# Side-chain preferences at a helical face of RaiA

A binder to this face of the ribosome-associated translation inhibitor RaiA, from the Parcubacteria group, had to accommodate a largely charged surface. Acidic and basic side chains surrounded a few nonpolar ones, so covering the nonpolar surface risked stripping water from charges that would then need partners. All structures and outcomes described here were computed, and none was measured experimentally.

Target sequence: MNITISAKDFDLTPSIKEYVEEKLGKLERFSKNILRIGVELDVDHSAHQGLIHRIEVWAYMPGKTLQAGLKAEHMREAIDLVYPKIERQIVDHERKTRDRQRGTRV

Starting 88-residue minibinder: EEITPEGAEAFAAVFPHSDDLADAARRARASGSVSDYDYRILIQYYLAYVPDGEADPDRFSAEQIEVLERVDRLFRARYGDGFREEFR

Co-folded model of the target and the binder:
Amino acid sequence: MNITISAKDFDLTPSIKEYVEEKLGKLERFSKNILRIGVELDVDHSAHQGLIHRIEVWAYMPGKTLQAGLKAEHMREAIDLVYPKIERQIVDHERKTRDRQRGTRV
Amino acid sequence: EEITPEGAEAFAAVFPHSDDLADAARRARASGSVSDYDYRILIQYYLAYVPDGEADPDRFSAEQIEVLERVDRLFRARYGDGFREEFR
Repeated sequence: MNITISAKDFDLTPSIKEYVEEKLGKLERFSKNILRIGVELDVDHSAHQGLIHRIEVWAYMPGKTLQAGLKAEHMREAIDLVYPKIERQIVDHERKTRDRQRGTRV
Repeated sequence: EEITPEGAEAFAAVFPHSDDLADAARRARASGSVSDYDYRILIQYYLAYVPDGEADPDRFSAEQIEVLERVDRLFRARYGDGFREEFR
């Protein structure tokens, strides 16, 4: 699976890069139609304290781009917590796609 | 009125493909309670499975639905009836 990672005001260490790739690579379990995964990692400097690490994830599917994001106190937490959000959207997209192709599964 | 380590294990058991749920259950067992962070893990999985508050019987087994309904009650007891919007 093709995963591209960009970072804005965040130091993308090899450890965080590997964690993102390992974690989001598991999304292949839910769809063979994922064209690529885009990830943006950032620090939200407008926060005074607390939830300053931000992640955005895009799953590029045929005919649709799915997107999820959130903030957390630590980047590993943000990665952990965004995963079920994007997983849900992929699963729902695959179910709707199968229903349309078969015409009898509603 | 909280999810116990046994409750976290029950959640993980009915969704055995999730490493995150298994890890949360293991941490809860080791520490004797479900941490605030692991509560967030459990909530995000619950919301992923039941985004509108009703588990679809065409997608989930009776055992899965029973667990999902139990954790929903416990999330509401801990966070209030607005937890879906809080953790969205």

In the starting model, binder helix 3 lay against target Glu77, Asp80, Leu81, Pro84 and Arg88. Binder Asp19 and Asp20, in helix 2, formed salt bridges with target Arg29 and Lys23, respectively. Each mutant was built from, and compared with, the best design so far, termed the parent.

## Helix 3 and the following loop

I43L was predicted to improve binding and was carried forward. Neither isoleucine nor leucine at this helix 3 position touched the target steadily. Elsewhere, binder Tyr49 gained a hydrogen bond to target Glu87, while binder Tyr37 and Ile41 stopped packing against target Asp80 and Leu81, respectively. Leucine favors helices more than isoleucine does, so the benefit may have been indirect.

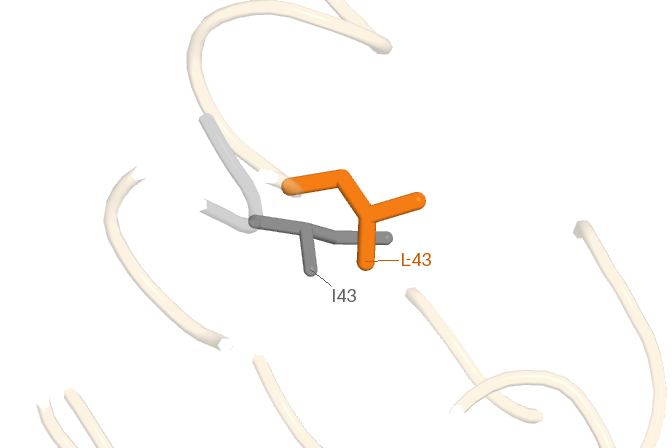
I43L is shown with the old side chain in gray and the new in orange; target residues, blue in other close-ups, are too distant to appear. Throughout, dashed lines are the polar contacts of just the one model drawn; some don't hold up in repeat predictions, and the text doesn't count them.

Per the model, Y45W lowered affinity for the target, and the parent was kept. Binder Tyr45 had rested against target Pro84, whereas the mutant could not be placed reliably. Aromatic rings pack well on proline, but the larger indole may have fitted this spot poorly.

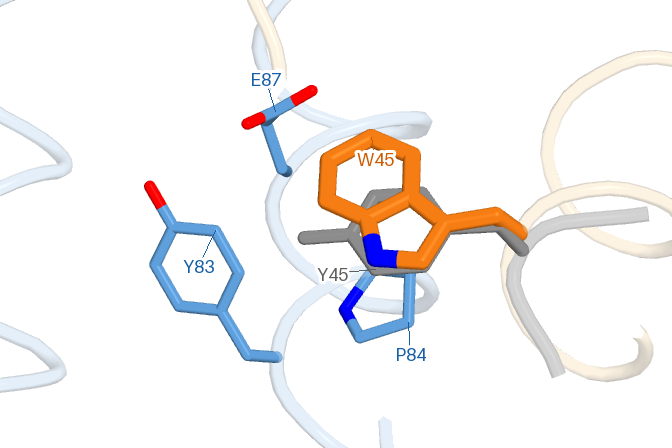
Y45W is shown beside target Tyr83, Pro84 and Glu87.

Set against the parent, the R40F/Q44V mutant was predicted to bind less well and was discarded. Binder Phe40 kept the arginine's contact with target Leu81 and added one with Glu77, while binder Val44 touched Leu81 and Pro84 as glutamine had. These contacts did not explain the decline. Losing a positive charge near Glu77, or placing a β-branched residue in the helix, could have contributed.

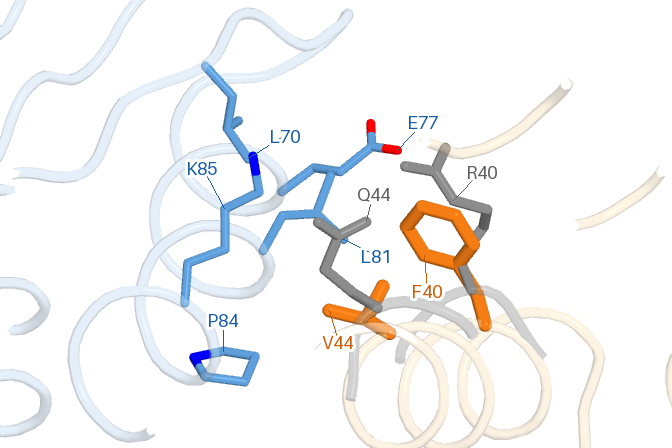
R40F and Q44V are shown with target Leu70, Glu77, Leu81, Pro84 and Lys85.

The computed binding of R40H/A48Y was judged far worse, and it too was dropped. Binder Arg40 and Ala48 had packed against target Leu81 and Pro84, respectively, but the mutant had no dependable binding geometry. A tyrosine may not have fitted where a methyl group sufficed, although the two mutations were not separated here.

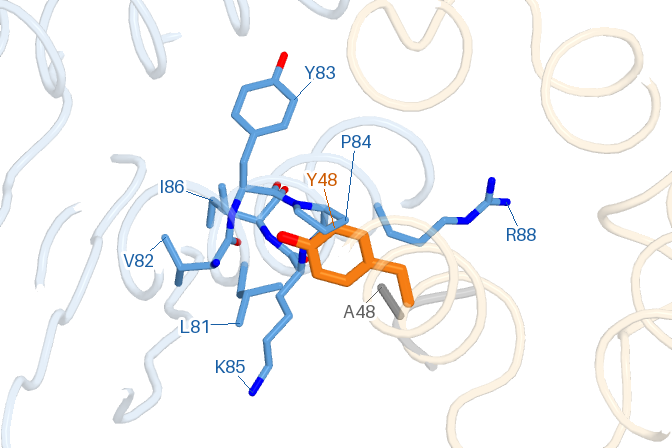
A48Y is overlaid on the parent's pose near target Pro84, Lys85 and Arg88.

When Y45Q was introduced, predicted binding weakened greatly, so binder Tyr45 stayed. Its ring had covered target Pro84, and without it the model settled on no convincing complex. Glutamine remained capable of hydrogen bonding but lacked a broad, flat face, suggesting that ring packing mattered here.

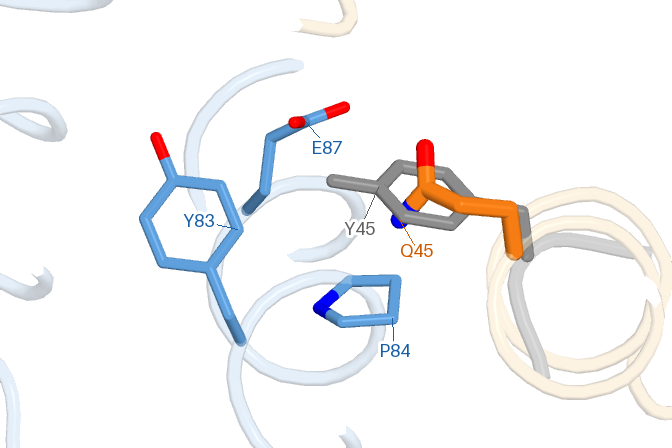
Y45Q is overlaid on the parent's pose beside target Tyr83, Pro84 and Glu87.

Y37D/Q44H was expected to strengthen binding, and this mutant became the parent. Binder Tyr37 had hydrogen-bonded to target Asp80, whereas Asp37 made no lasting contact. Binder His44 retained the glutamine's packing on target Leu81 but not on Pro84, and binder Tyr45 gained a hydrogen bond to target Glu87. That bond may have offset the losses, but neither mutation could be credited individually.

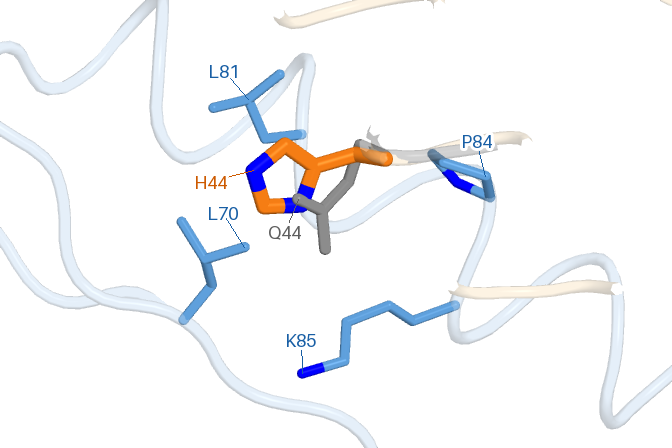
Q44H is shown with target Leu70, Leu81, Pro84 and Lys85.

According to the model, A48E/Y49V sharply lowered affinity, and it was rejected. Binder Ala48 had touched target Pro84, Tyr49 had hydrogen-bonded to target Glu87 and packed against target Arg88, and both had made backbone hydrogen bonds to that arginine. The mutant's placement was uncertain. Valine could not supply the hydroxyl, and glutamate may have been too large and polar beside the proline.

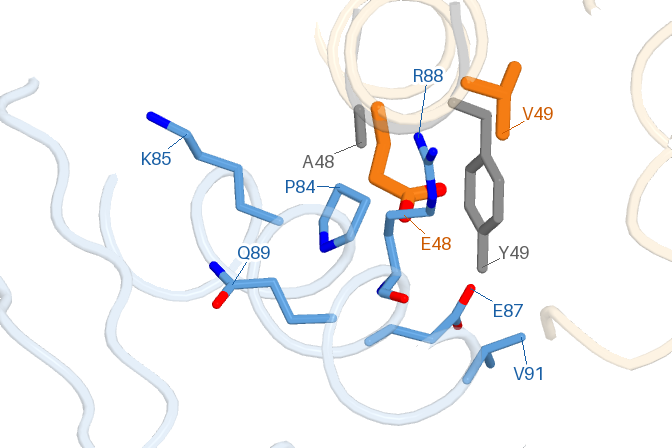
A48E and Y49V are overlaid on the parent's pose near target Pro84, Glu87 and Arg88.

Compared with the parent, A48N/R59M showed far inferior predicted binding and was not retained. It replaced the close-fitting Ala48 and removed the salt bridge from binder loop residue Arg59 to target Asp92, leaving no well-defined complex. Methionine also removed a like charge near target Arg88, but any such relief was apparently outweighed by one or both losses.

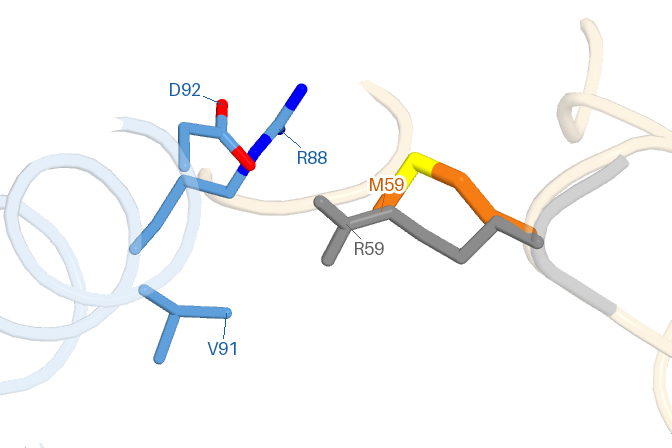
R59M is overlaid on the parent's pose near target Arg88, Val91 and Asp92.

## The loops, helix 2 and the middle of helix 3

The modelled binding of H17K/E54T was judged better, and both loop mutations were adopted. Binder Lys17 packed on target Phe30, as histidine had, and added a backbone hydrogen bond to target Arg29. A flexible side chain may have let the loop settle more favorably. Binder position 54 had no persistent target contact before or after, though an indirect contribution remained possible.

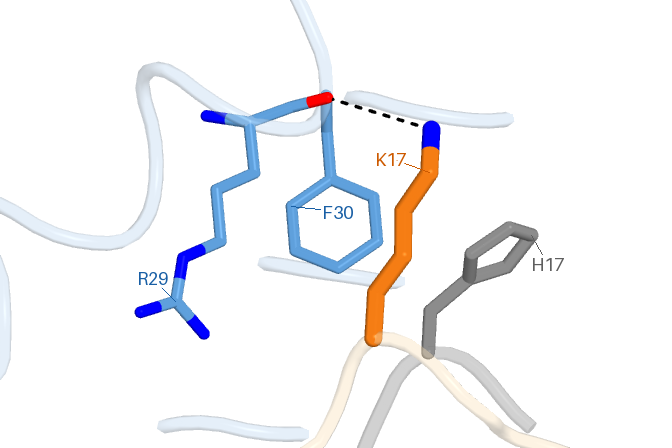
H17K is shown beside target Arg29 and Phe30.

With D19L/Y49W, binding was expected to weaken greatly, and the parent stood. Binder Asp19 had formed salt bridges with target Lys26 and Arg29, whereas leucine only grazed Lys26. Binder Trp49 packed against target Arg88 and Val91 but lacked the tyrosine's hydrogen bonds to Glu87 and Arg88. Binder Arg59 also stopped packing on target Arg88. Added nonpolar surface seemed a poor exchange for these polar pairings.

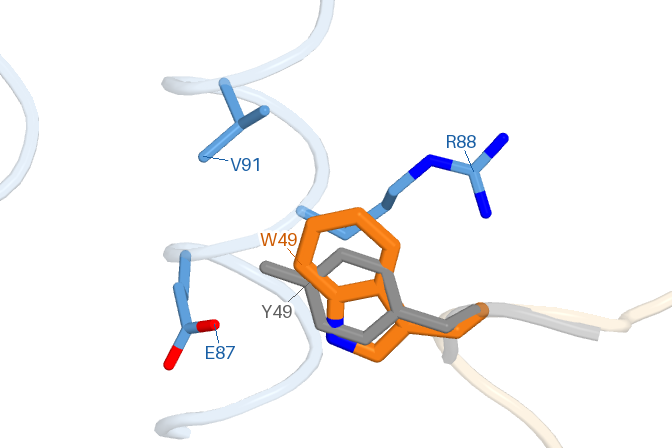
Y49W is shown with target Glu87, Arg88 and Val91.

Y45R/D58N was predicted to impair binding severely and was set aside. Binder Tyr45 had packed on target Pro84 and Glu87 and hydrogen-bonded to the latter, while binder Asp58, in the loop, only brushed target Arg95. No trustworthy pose emerged. Arginine could in principle pair with Glu87, but the earlier substitutions at position 45 made loss of the tyrosine the likelier cause.

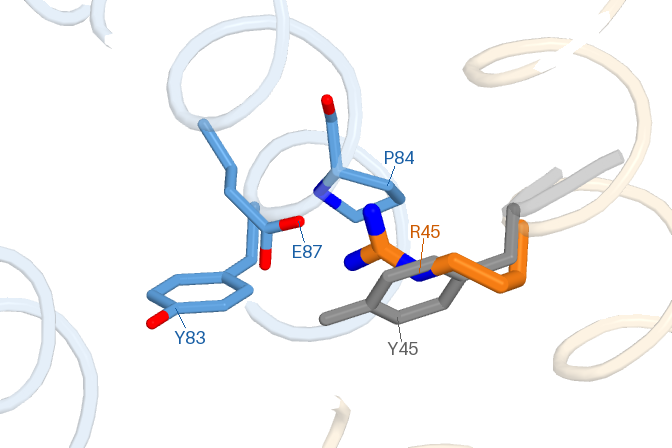
Y45R is overlaid on the parent's pose beside target Tyr83, Pro84 and Glu87.

In the model, K17F/D19Y greatly reduced affinity, so neither mutation was kept. Binder Lys17 had contacted target Arg29 and Phe30, and Asp19 had paired with target Lys26 and Arg29; the mutant's own contacts could not be established. As with D19L, the negative charge facing this basic patch was gone, although crowding by two aromatic rings was also plausible.

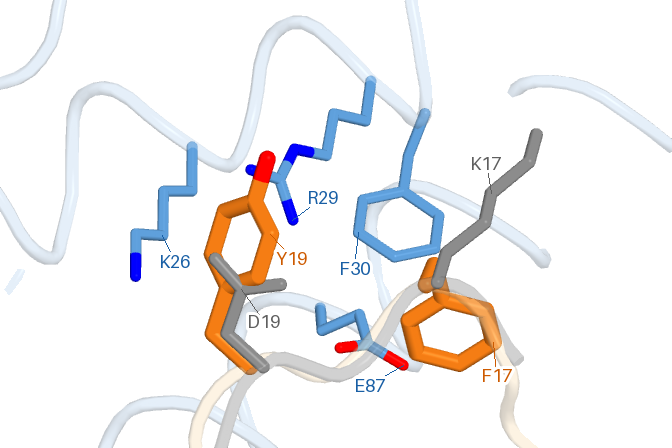
K17F and D19Y are overlaid on the parent's pose near target Lys26, Arg29 and Phe30.

Against the same parent, R40M/Y45M was computed to bind far more weakly and was discarded. Binder Arg40 had formed a salt bridge with target Glu77 and touched Leu81, while Tyr45 had engaged target Pro84 and Glu87. The mutant was not placed with confidence. Methionine offered nonpolar packing but no good partner for either glutamate, which may have accounted for the loss.

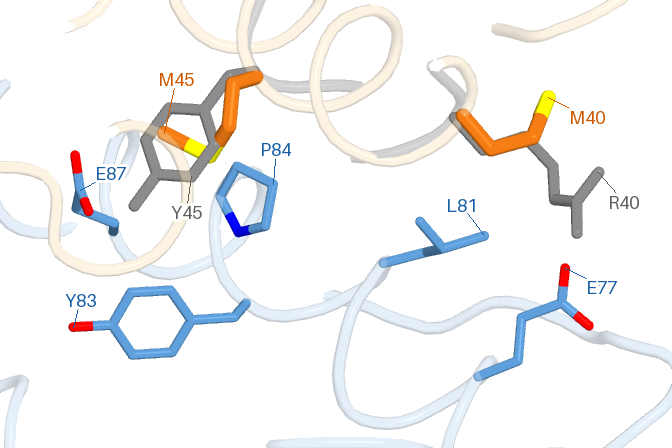
R40M and Y45M are overlaid on the parent's pose near target Glu77, Leu81, Pro84 and Glu87.

## The start of helix 3 and the flanking loops

The predicted binding of D37Y/P57E was judged far better, making it the new parent. Where Asp37 had made no stable contact, the restored binder Tyr37 packed on target Glu77 and hydrogen-bonded to Asp80. Binder Ile41 also gained packing on Asp80. Binder loop position 57 touched the target steadily in neither form. Replacing a negative charge with a hydrogen-bond donor beside these acids plausibly helped, though P57E may have contributed. The result hinted that the earlier Y37D/Q44H gain had come despite the aspartate.

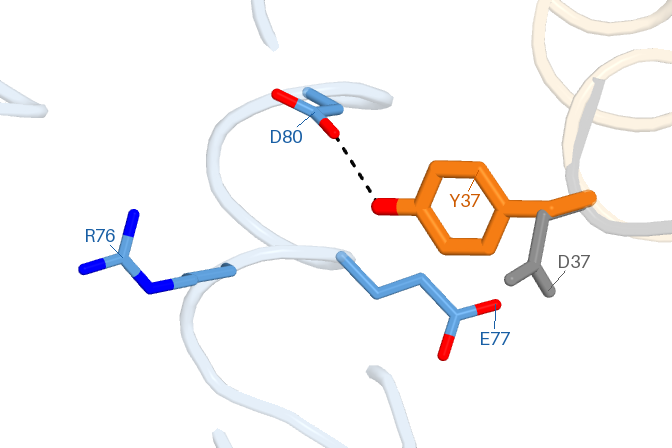
D37Y is shown with target Arg76, Glu77 and Asp80.

Introducing Y37M/R40A was predicted to weaken binding markedly, and the parent was retained. Binder Tyr37 had engaged target Glu77 and Asp80, while Arg40 now only skimmed Glu77 and Leu81. The mutant's orientation was unresolved. Losing both a hydroxyl and a positive charge probably left the acidic patch poorly complemented.

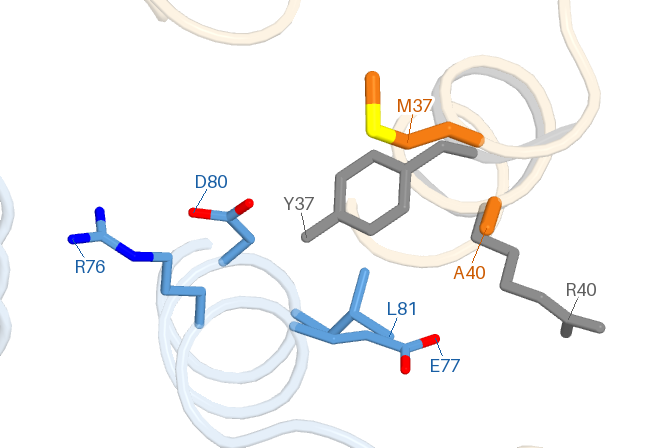
Y37M and R40A are overlaid on the parent's pose near target Glu77, Asp80 and Leu81.

D58Q made little difference to predicted binding and was not adopted. Aspartate and glutamine at this binder position both made only glancing contact with target Arg95, suggesting that the charge contributed little. Binder Tyr49 lost its backbone hydrogen bond to target Arg88 without evident cost.

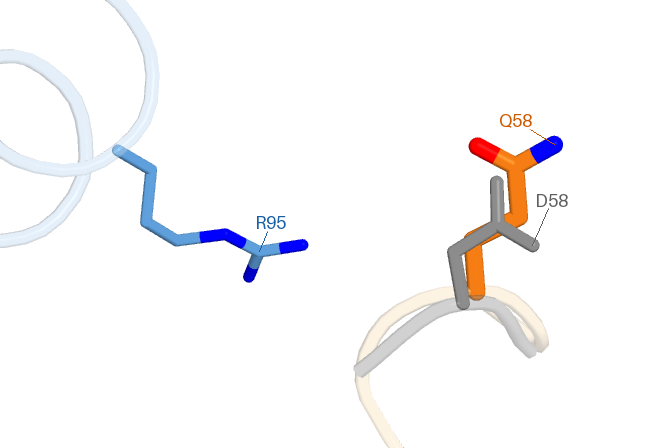
D58Q is shown beside target Arg95.

Per the model, K17R/L42M left affinity essentially unaltered, so the parent remained. Binder Arg17 preserved the lysine's contacts with target Arg29 and Phe30 and added a hydrogen bond to the Arg29 backbone. Binder position 42, in helix 3, made no regular target contact as either leucine or methionine. Binder Tyr49 lost its backbone hydrogen bond to target Arg88 and binder Arg59 its packing there, perhaps cancelling any gain.

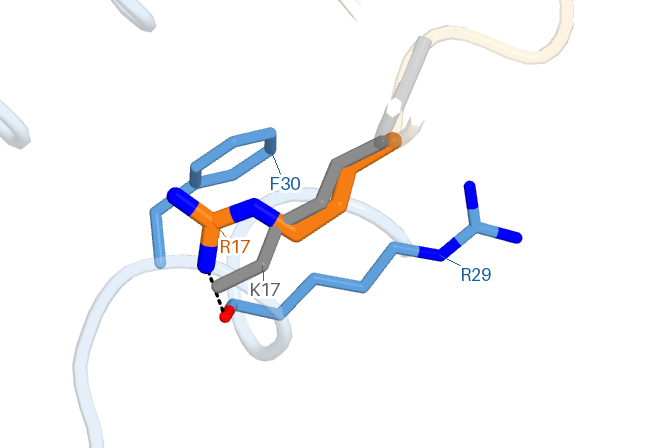
K17R is shown with target Arg29 and Phe30.

Set against the parent, R40H had far inferior predicted binding and was rejected. Binder His40 hydrogen-bonded to target Glu77 and packed on Leu81, both of which arginine had scarcely touched. However, binder Tyr45 lost its hydrogen bond and packing with target Glu87, and binder Ala48 lost its backbone hydrogen bond to target Arg88. The shorter, largely neutral histidine may have shifted the helix, trading distant contacts for local ones. This mutation alone might therefore have explained the R40H/A48Y result.

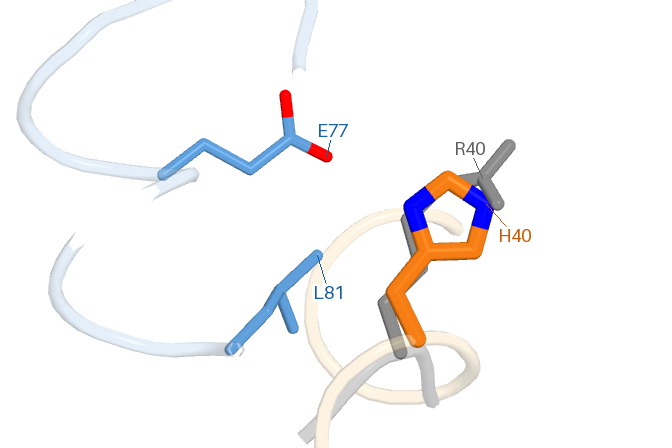
R40H is shown with target Glu77 and Leu81.

## The complete interface

The best design overall was the D37Y/P57E mutant, which differed from the start by H17K, I43L, Q44H, E54T and P57E. It was predicted to bind far better than the starting design, and its interface was modelled with confidence.

Final sequence: EEITPEGAEAFAAVFPKSDDLADAARRARASGSVSDYDYRILLHYYLAYVPDGTADEDRFSAEQIEVLERVDRLFRARYGDGFREEFR

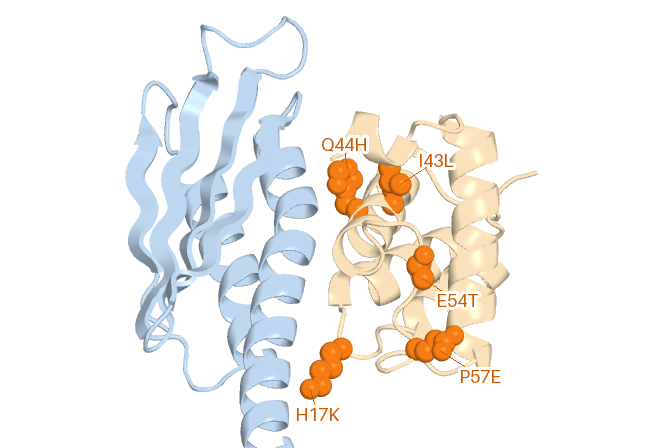
The final complex is shown with the target in pale blue, the binder in pale orange and side chains differing from the start as orange spheres.

## What RaiA wants from a binder

The predictions favored a helix bearing tyrosines that combined ring packing with hydrogen bonds to target acids: binder Tyr37 at Glu77 and Asp80, Tyr45 at Pro84 and Glu87, and Tyr49 at Glu87 and Arg88. Evidence was strongest for Tyr45, where both single substitutions were unfavorable. Along the same helix, binder His44 packed on target Leu81 and the small Ala48 on Pro84, though larger residues at 48 were tested only alongside other mutations. Binder position 40 favored arginine despite its slight final contacts, as every mutant replacing it fared worse.

At the edges, the best models paired binder Asp19 with target Lys26 and Arg29, Asp20 with Lys23, and Arg59 with Asp92. Lysine or arginine at binder position 17 suited target Phe30, and position 58 tolerated glutamine. The predictions argued against exchanging charged or hydroxyl-bearing interface residues for nonpolar ones, placing an acid at position 37, or accepting a new local contact at the expense of those farther along the helix.